# Fitting a nanobody to a greasy strand face and a proline-rich loop

The surface covered here belongs to a lipoprotein from Cytophagales, and it has two parts. One is a strand face rich in oily side chains: I65, V71, V73, F117, V118 and W119, with W91 from a neighboring loop. The other is a loop running from C94 to P104, crowded with prolines and cysteines. Polar and charged chemistry sits around them, at K50, K115 and T116.

Target sequence: MKFRLSYVFMVCILAAIVSCKKPNKTTDKPVVIKSLWQVDAKKSYASEEKVVIKFKNISPQALTIYDPLMVEVEQKLANEGSKTQWKKVRWLYCPCGASCPPPPRTMDIDQDQTKTFVWNKIEKWCDAQGKTAQQKATQGTYRLKLTYKNPKTSEREIHYQEFNIE

The binder is a nanobody, a single antibody domain that reaches its target mainly through three loops, CDR1, CDR2 and CDR3. Both chains are numbered sequentially, not by an antibody scheme.

Starting binder sequence: QVQLQESGGGLVQPGGSLRLSCAASGSIPSILNMGWYRQPPGKQREWVATIYSSGGTYYADSVKGRFAISRDNAKNTVYLQMNDLKPEDTAVYYCNALGFLDASWGQGTQVTVSS

A model of the two together, with the target as the first chain:
Amino acid sequence: MKFRLSYVFMVCILAAIVSCKKPNKTTDKPVVIKSLWQVDAKKSYASEEKVVIKFKNISPQALTIYDPLMVEVEQKLANEGSKTQWKKVRWLYCPCGASCPPPPRTMDIDQDQTKTFVWNKIEKWCDAQGKTAQQKATQGTYRLKLTYKNPKTSEREIHYQEFNIE
Amino acid sequence: QVQLQESGGGLVQPGGSLRLSCAASGSIPSILNMGWYRQPPGKQREWVATIYSSGGTYYADSVKGRFAISRDNAKNTVYLQMNDLKPEDTAVYYCNALGFLDASWGQGTQVTVSS
């Protein structure tokens, strides 16, 4: 039965090929910002995928971020050959019509602590009647604006983390 | 995604006490603060108390001195101790957790203060 030996040979070849393919499929590498932050984000997020961006404090001290509940995300506007323009994504930290807690002005992130940005790609705002309105963010280019205190100079600094929504 | 489970609601007489619990699970590093809102019958949801990741606490004027919010980091659980309860405290109480451009809500727990 010569064709049965052919089956066994083909099975072994297929198993070896499967075991060897694509060991190098790391999609996105963390970015180190000024020896302070390790930022882990994808370049692009699929339409069914939430945006997940991780900020780890890799410095020897606590790092201060500003306005953590009102962190800005901006959408890149389509322009031809001119200045890049950005539109703020709308967001609510409390329900429309409710009394709201005062937002924290700062938050400290301790050494080796990670805070995770998770966005379901929904904009939220209060309509003219004071009710919460919402809309899915459209596909395009976006950036997260992280404002933090430089621990050496005490000055405000901004990191922009760009990503795409497909 | 963060999931929130409230417990501890019930029926209580005026002047009584209850302790609400809210257990968080899922993407814990995405949480920046946790808090409580309430919705009285026929009214819009209103803020009650918030605890920030720094440990700072804030209260609505109507509950200051009567309610205390606290956190157990080992259990990822936030508590609302409610003392000297009044009929106007009757509401569905909702736990929430806020992150960067994200909000998670529990299903709510009923608190009824009957005179």

In the starting model, CDR3 residues L98, F100 and L101 cover the oily strands. CDR2 residues Y52 and Y58 meet the proline loop, helped by framework residues Y37, W47 and W105. CDR1 runs along T116 and K115. All these structures, and every outcome below, are a prediction model's reading of the interface, not laboratory results.

## Step 1: Y52V

Y52 sits in CDR2, over the proline loop. The swap to valine is disfavored by the calculation, so the parent sequence keeps its tyrosine. In the parent, the Y52 side chain hydrogen-bonds to the backbone of target P102 and rests against P104. V52 keeps only a faint touch on P104. Valine is small and cannot hydrogen-bond through its side chain, which probably explains much of the loss. Some CDR1 contacts with T116 and P68 disappear too.

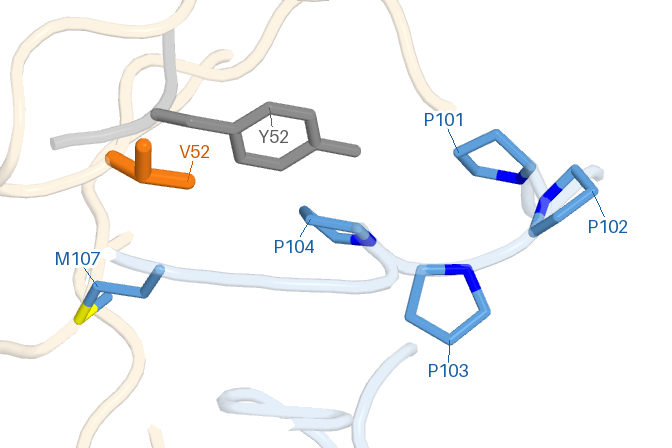
Y52V, with the old side chain in gray, the new one in orange and target residues P101, P102, P103, P104 and M107 in blue. Only one of the repeated predictions is pictured each time, with dashes for its possible hydrogen bonds; the discussion ignores those that don't recur across predictions.

## Step 2: F100L

F100, in CDR3, lies on the oily strands, touching target residues I65, P68, V71, T116 and F117. Replacing it with leucine comes out behind in the prediction, and F100 stays. L100 is still oily but reaches only V71 and F117. A likely reason is size: leucine is smaller than phenylalanine and lacks its flat ring, so it covers less of this surface. CDR1 also loses its hydrogen bonds to T116 and K115.

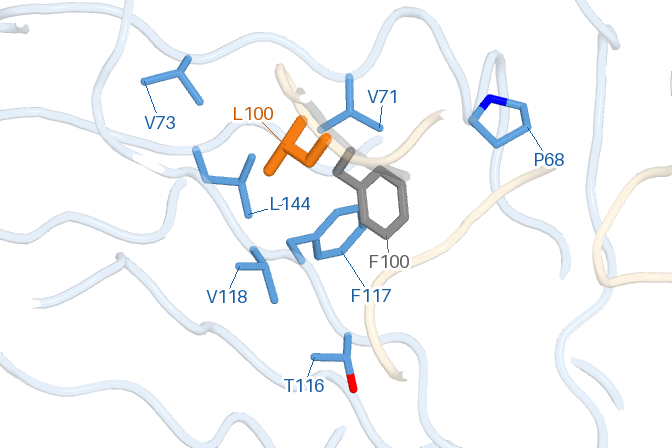
F100L beside target residues P68, V71, V73, T116, F117, V118 and L144.

## Step 3: Y58S

Y58 is a CDR2 residue lying against target P102. Trading this large aromatic for a small serine is predicted to improve binding, and the parent sequence now carries S58. The serine still touches P102, while the neighboring T50 gains contact with P101. Against that, L32 and F100 both lose contact with P68, and F100 also leaves I65. The contact changes point both ways and do not explain the gain.

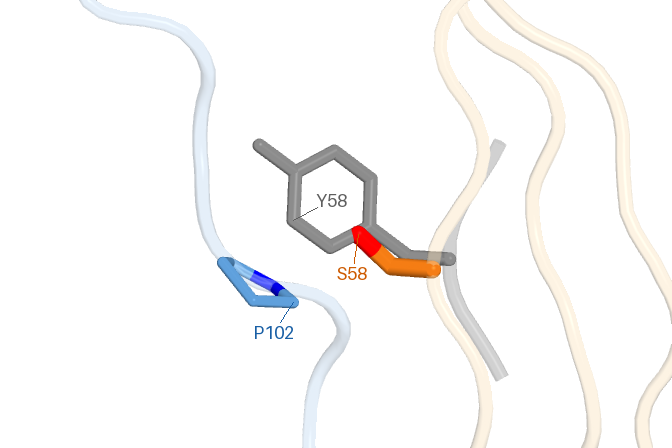
Y58S beside target residue P102.

## Step 4: L32E/Y52M/L98F

This step changes all three binding loops: L32 in CDR1, Y52 in CDR2 and L98 in CDR3. Together the swaps are strongly disfavored by the calculation, and the parent sequence is unchanged. Before the change, L32 rests on target L69, Y52 holds P102 and P104, and L98 covers L69 and Y93. Afterwards the model cannot place the binder reliably, so there are no new contacts to interpret. A charged glutamate in place of an oily leucine beside L69 may contribute, but the three swaps cannot be separated.

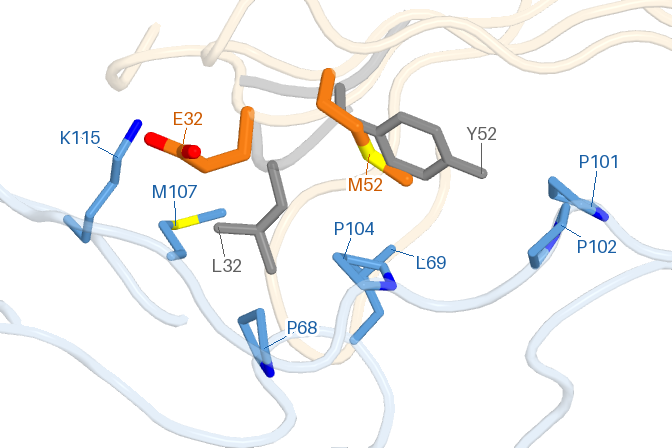
L32E and Y52M, with the variant laid onto the earlier design's pose, beside target residues P68, L69, P101, P102, P104, M107 and K115.

## Step 5: I31M/T50N/Y52F

I31 belongs to CDR1 and has no steady contact in the parent; T50 and Y52 are in CDR2, near target P101 and P102. With all three swapped, the design falls far behind in the prediction, and none is carried forward. N50 still meets P101, and M31 still touches nothing steadily. F52 keeps P104 and adds L69, but it has lost the hydroxyl, and with it the hydrogen bond to the P102 backbone. That loss may matter, though the whole pose shifts and the blame cannot be assigned to one swap.

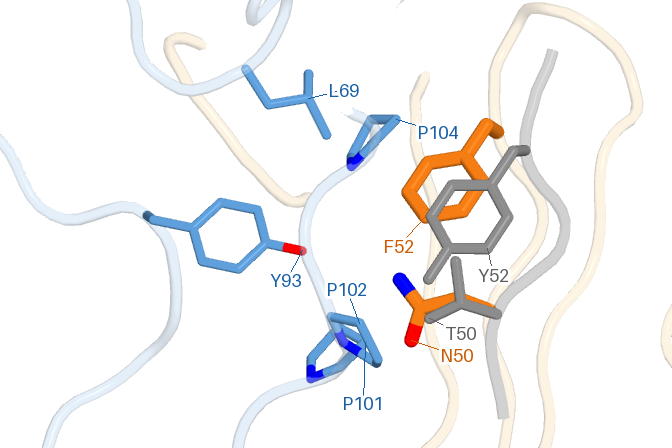
Y52F and T50N beside target residues L69, Y93, P101, P102 and P104.

## Step 6: A103N

A103, late in CDR3, makes no steady contact with the target. Swapping in asparagine leaves the prediction about where it was, and the parent sequence keeps alanine. The new side chain does find partners, hydrogen-bonding to the backbone of target residues L92 and Y93. One plausible reading is that these bonds merely repay the cost of taking a polar group out of water.

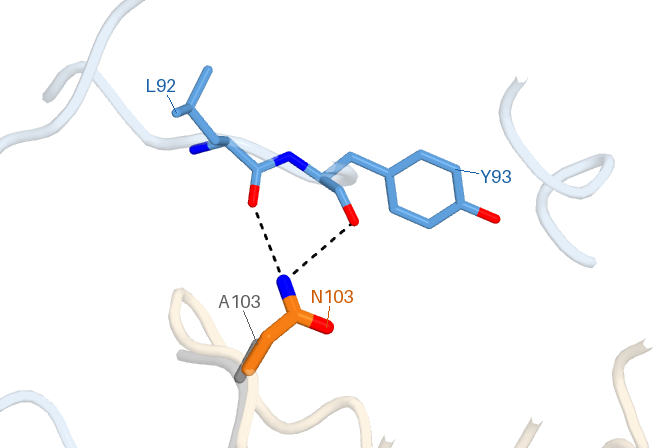
A103N beside target residues L92 and Y93.

## Step 7: S30D

S30 is in CDR1, at the edge of the interface, with only a slight touch on target V118. Aspartate here makes no real difference in the calculation, so serine remains. D30 settles against T116, and F100 regains contact with I65 and P68. These additions do not translate into a predicted gain, and the contacts do not say why.

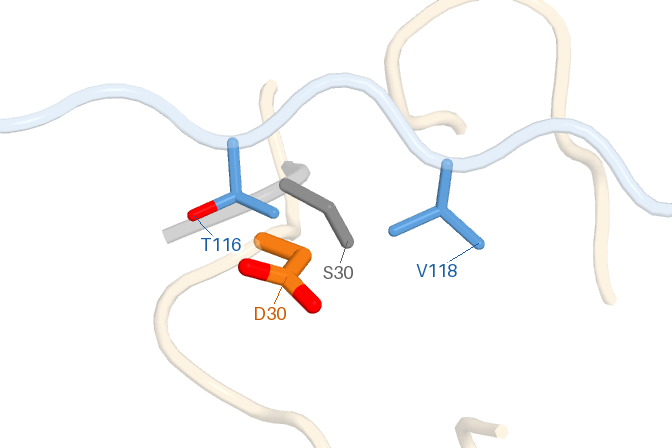
S30D beside target residues T116 and V118.

## Step 8: Y52R

Back at Y52, the swap is now to arginine, which is long and positively charged. It is predicted to impair binding severely, and the tyrosine is retained. R52 makes no steady contact, so both the hydrogen bond to the P102 backbone and the contact with P104 are gone. The binder also shifts, and W47 loses C100 and P102. Probably a charged side chain gains little beside prolines, which offer it no opposite charge.

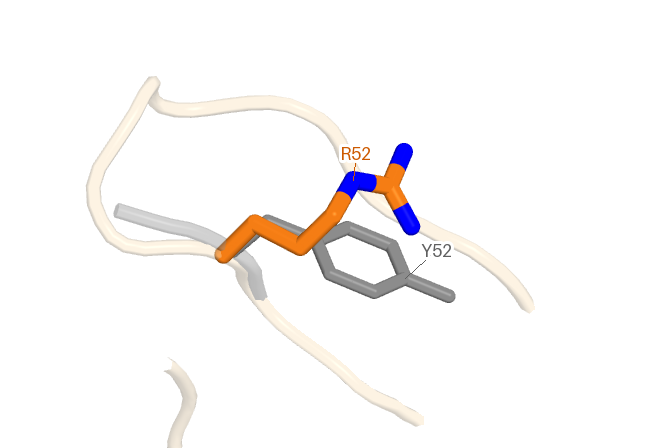
Y52R, with the old binder laid onto the new pose and no target residue close enough to be drawn.

## Step 9: S30R

At S30, on the CDR1 edge, arginine replaces serine. The calculation disfavors it, and S30 stays in the parent sequence. R30 finds no steady partner. The pose moves, L32 leaves target L69, F100 leaves V71 and L101 leaves V73. The target's nearby K115 is also positive, so charge repulsion is a possible cause.

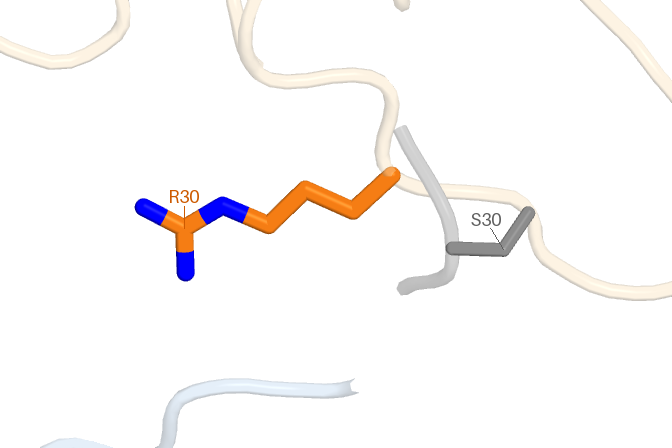
S30R, with the old binder laid onto the new pose and no target residue close enough to be drawn.

## Step 10: T50M

T50 sits in CDR2 against target P101. Methionine in its place comes out ahead in the prediction, and M50 joins S58 in the parent sequence. The contact with P101 is kept, now through a longer, oilier side chain, which likely suits a proline better than threonine does. Nearby, N33 takes over the contact with L69 that L32 gives up.

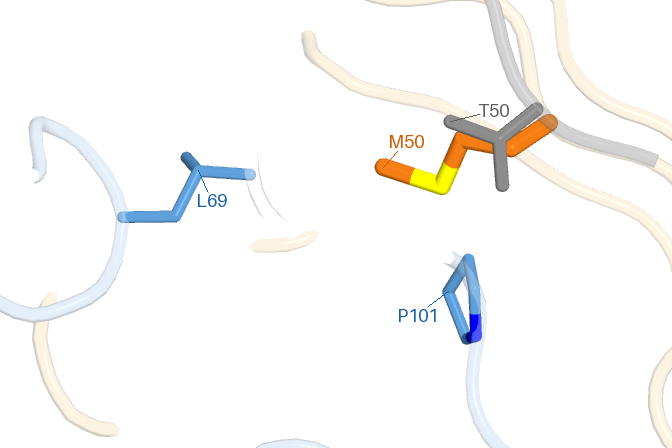
T50M beside target residues L69 and P101.

## Step 11: F100W

F100 now lies among target residues V71, V73, F117, V118, W119 and L144. Enlarging it to tryptophan is predicted to impair binding, and phenylalanine stays. W100 holds V71 and F117 and adds K115, but loses the other four. The bulkier ring system perhaps fits this surface less well. Binder residue D102 also loses its salt bridge with target K124.

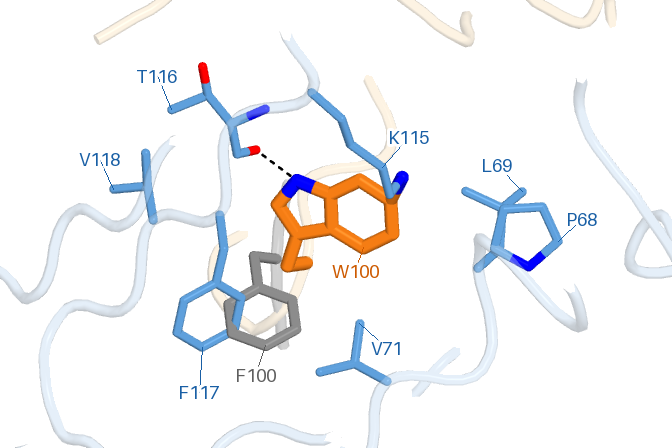
F100W beside target residues P68, L69, V71, K115, T116, F117 and V118.

## Step 12: P29S/L101M/A103N

P29 is in CDR1; L101 and A103 are in CDR3. Swapped together, they are favored by the calculation, and all three enter the parent sequence. S29 forms a backbone-to-backbone hydrogen bond with target T116 and a further hydrogen bond to the same residue. M101 keeps V73, W91 and W119 and adds V71 and F117. N103 touches W91 and hydrogen-bonds to the backbone of Y93. The flexible methionine may follow the oily strands more fully than leucine did, but the pose shifts and this step alone cannot divide the credit.

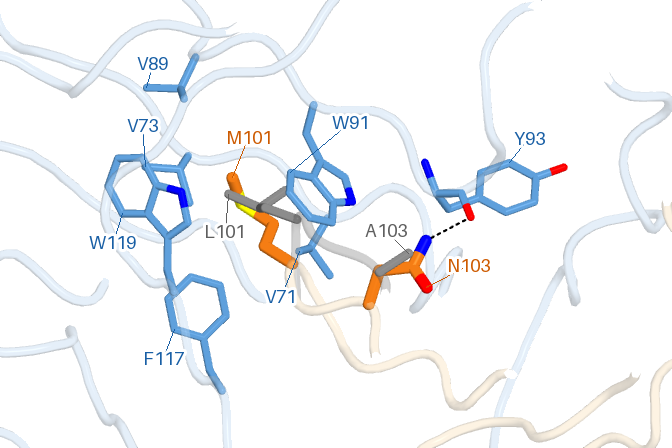
L101M and A103N beside target residues V71, V73, V89, W91, Y93, F117 and W119.

## Step 13: F100Y

In the new parent, F100 touches target residues I65, P68, V71, K115, T116 and F117. Tyrosine adds just one hydroxyl, yet the swap lands far behind in the prediction, and F100 is kept. Y100 loses I65 and K115 and gains no hydrogen bond. The likely problem is a polar group placed against an oily surface with no partner to satisfy it.

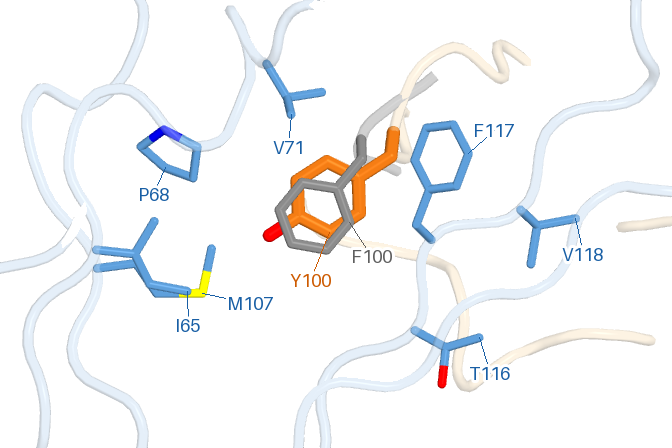
F100Y beside target residues I65, P68, V71, M107, T116, F117 and V118.

## Step 14: Y52F/L98Q/G99S

Y52 is in CDR2, while L98 and G99 are neighbors in CDR3. This combination is heavily disfavored by the calculation, and the parent sequence stands. F52 keeps P104 but not the hydrogen bond to the P102 backbone. Q98 stays on L69 and exchanges its packing against Y93 for a hydrogen bond to that residue's backbone. S99, like G99, only grazes L69. Losing oily surface at 98 and a hydroxyl at 52 could both hurt, and the step does not separate them.

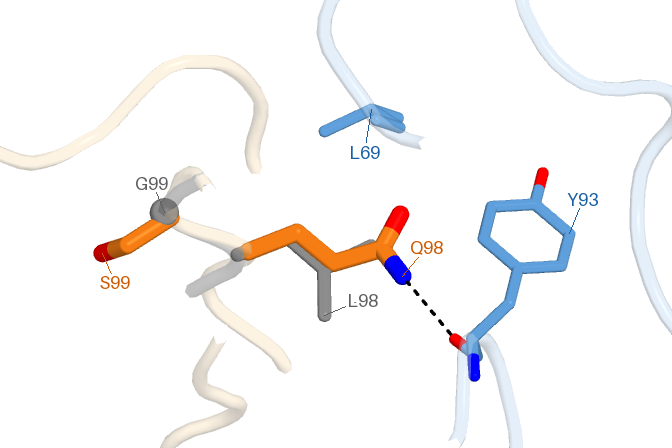
L98Q and G99S beside target residues L69 and Y93.

## Step 15: M101L

This swap returns CDR3 position 101 to leucine while everything else in the parent stays put. It is predicted to impair binding by a wide margin, so M101 remains. L101 still reaches V73, W91, F117 and W119 but loses V71. Leucine's shorter, branched side chain probably covers the strands less completely. Nearby, the N103 side chain moves its hydrogen bond from the backbone of Y93 to that of L92.

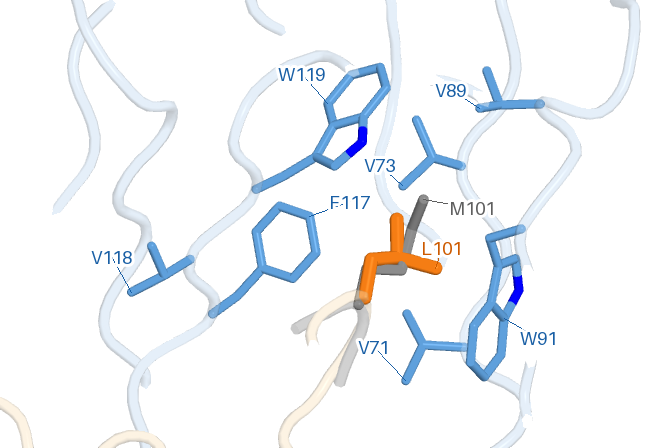
M101L beside target residues V71, V73, V89, W91, F117, V118 and W119.

## Step 16: S29G/L32R/Y52D

S29 and L32 are in CDR1, and Y52 is in CDR2. The three swaps together come out far behind in the prediction, and none is adopted. G29 loses both hydrogen bonds to T116. R32 hydrogen-bonds to the backbone of P68 and still touches P68 and M107, but gives up L69 and K115. D52 has no steady contact at all. Each swap removes something the parent had, and their shares cannot be told apart.

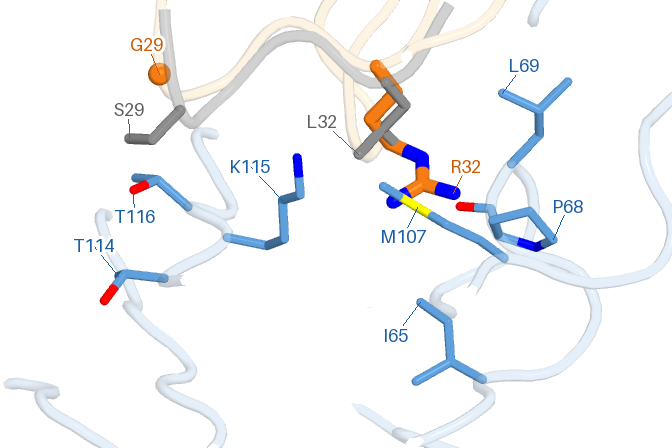
L32R and S29G beside target residues I65, P68, L69, M107, T114, K115 and T116.

## Step 17: N103D

N103, in CDR3, touches target W91 and hydrogen-bonds to the Y93 backbone. Aspartate gives a result level with the parent sequence, which therefore keeps asparagine. D103 drops both contacts and forms a salt bridge with K124 instead. Opposite charges make that a sensible pairing, and the exchange seems to balance out.

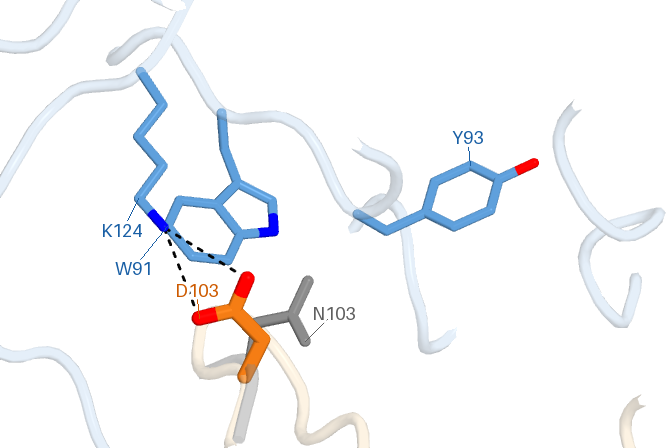
N103D beside target residues W91, Y93 and K124.

## The final design and what this target wants

The best design overall is the parent sequence from step 12, carrying P29S, T50M, Y58S, L101M and A103N. It is predicted to bind far better than the starting design, and its modelled pose is confident.

Final binder sequence: QVQLQESGGGLVQPGGSLRLSCAASGSISSILNMGWYRQPPGKQREWVAMIYSSGGTSYADSVKGRFAISRDNAKNTVYLQMNDLKPEDTAVYYCNALGFMDNSWGQGTQVTVSS

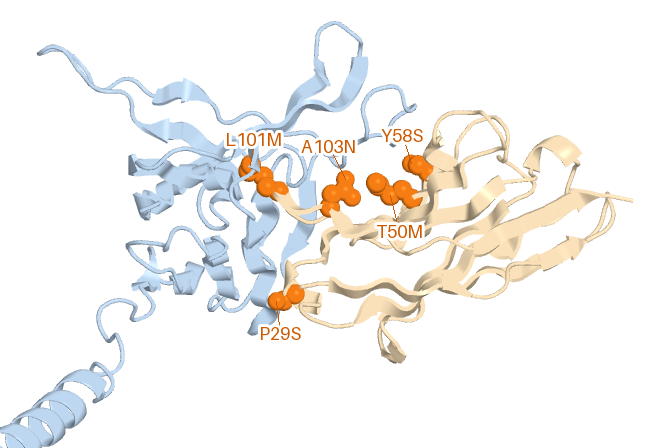
The whole final complex, with the target in pale blue, the binder in pale orange and the side chains that differ from the start as orange spheres.

On the oily strands, the predictions favor phenylalanine at 100: leucine, tryptophan and tyrosine each fall behind when tried alone. Position 101 favors methionine, since going back to leucine alone costs a great deal. Both positions call for oily side chains of a particular shape, not merely more bulk.

On the proline loop, tyrosine at 52 looks central. Valine and arginine fail there alone, and phenylalanine, methionine and aspartate appear only in combinations that lose. Its hydroxyl, which reaches the P102 backbone, is probably worth keeping. Methionine at 50 and serine at 58 are each favored on their own, so a large aromatic is not needed everywhere along this loop.

The edges are less settled. Serine at 29 gains hydrogen bonds to T116, but it was never tested alone. Position 30 tolerates aspartate but not arginine. Position 103 accepts alanine, asparagine or aspartate with little predicted difference, each judged in its own parent. Leucines 32 and 98 are best left oily for now, though their replacements were tried only in groups.

What to avoid, as far as these predictions go, is a side chain at 52 that cannot hydrogen-bond to the P102 backbone, a polar group at 100, and arginine at 30 or 52.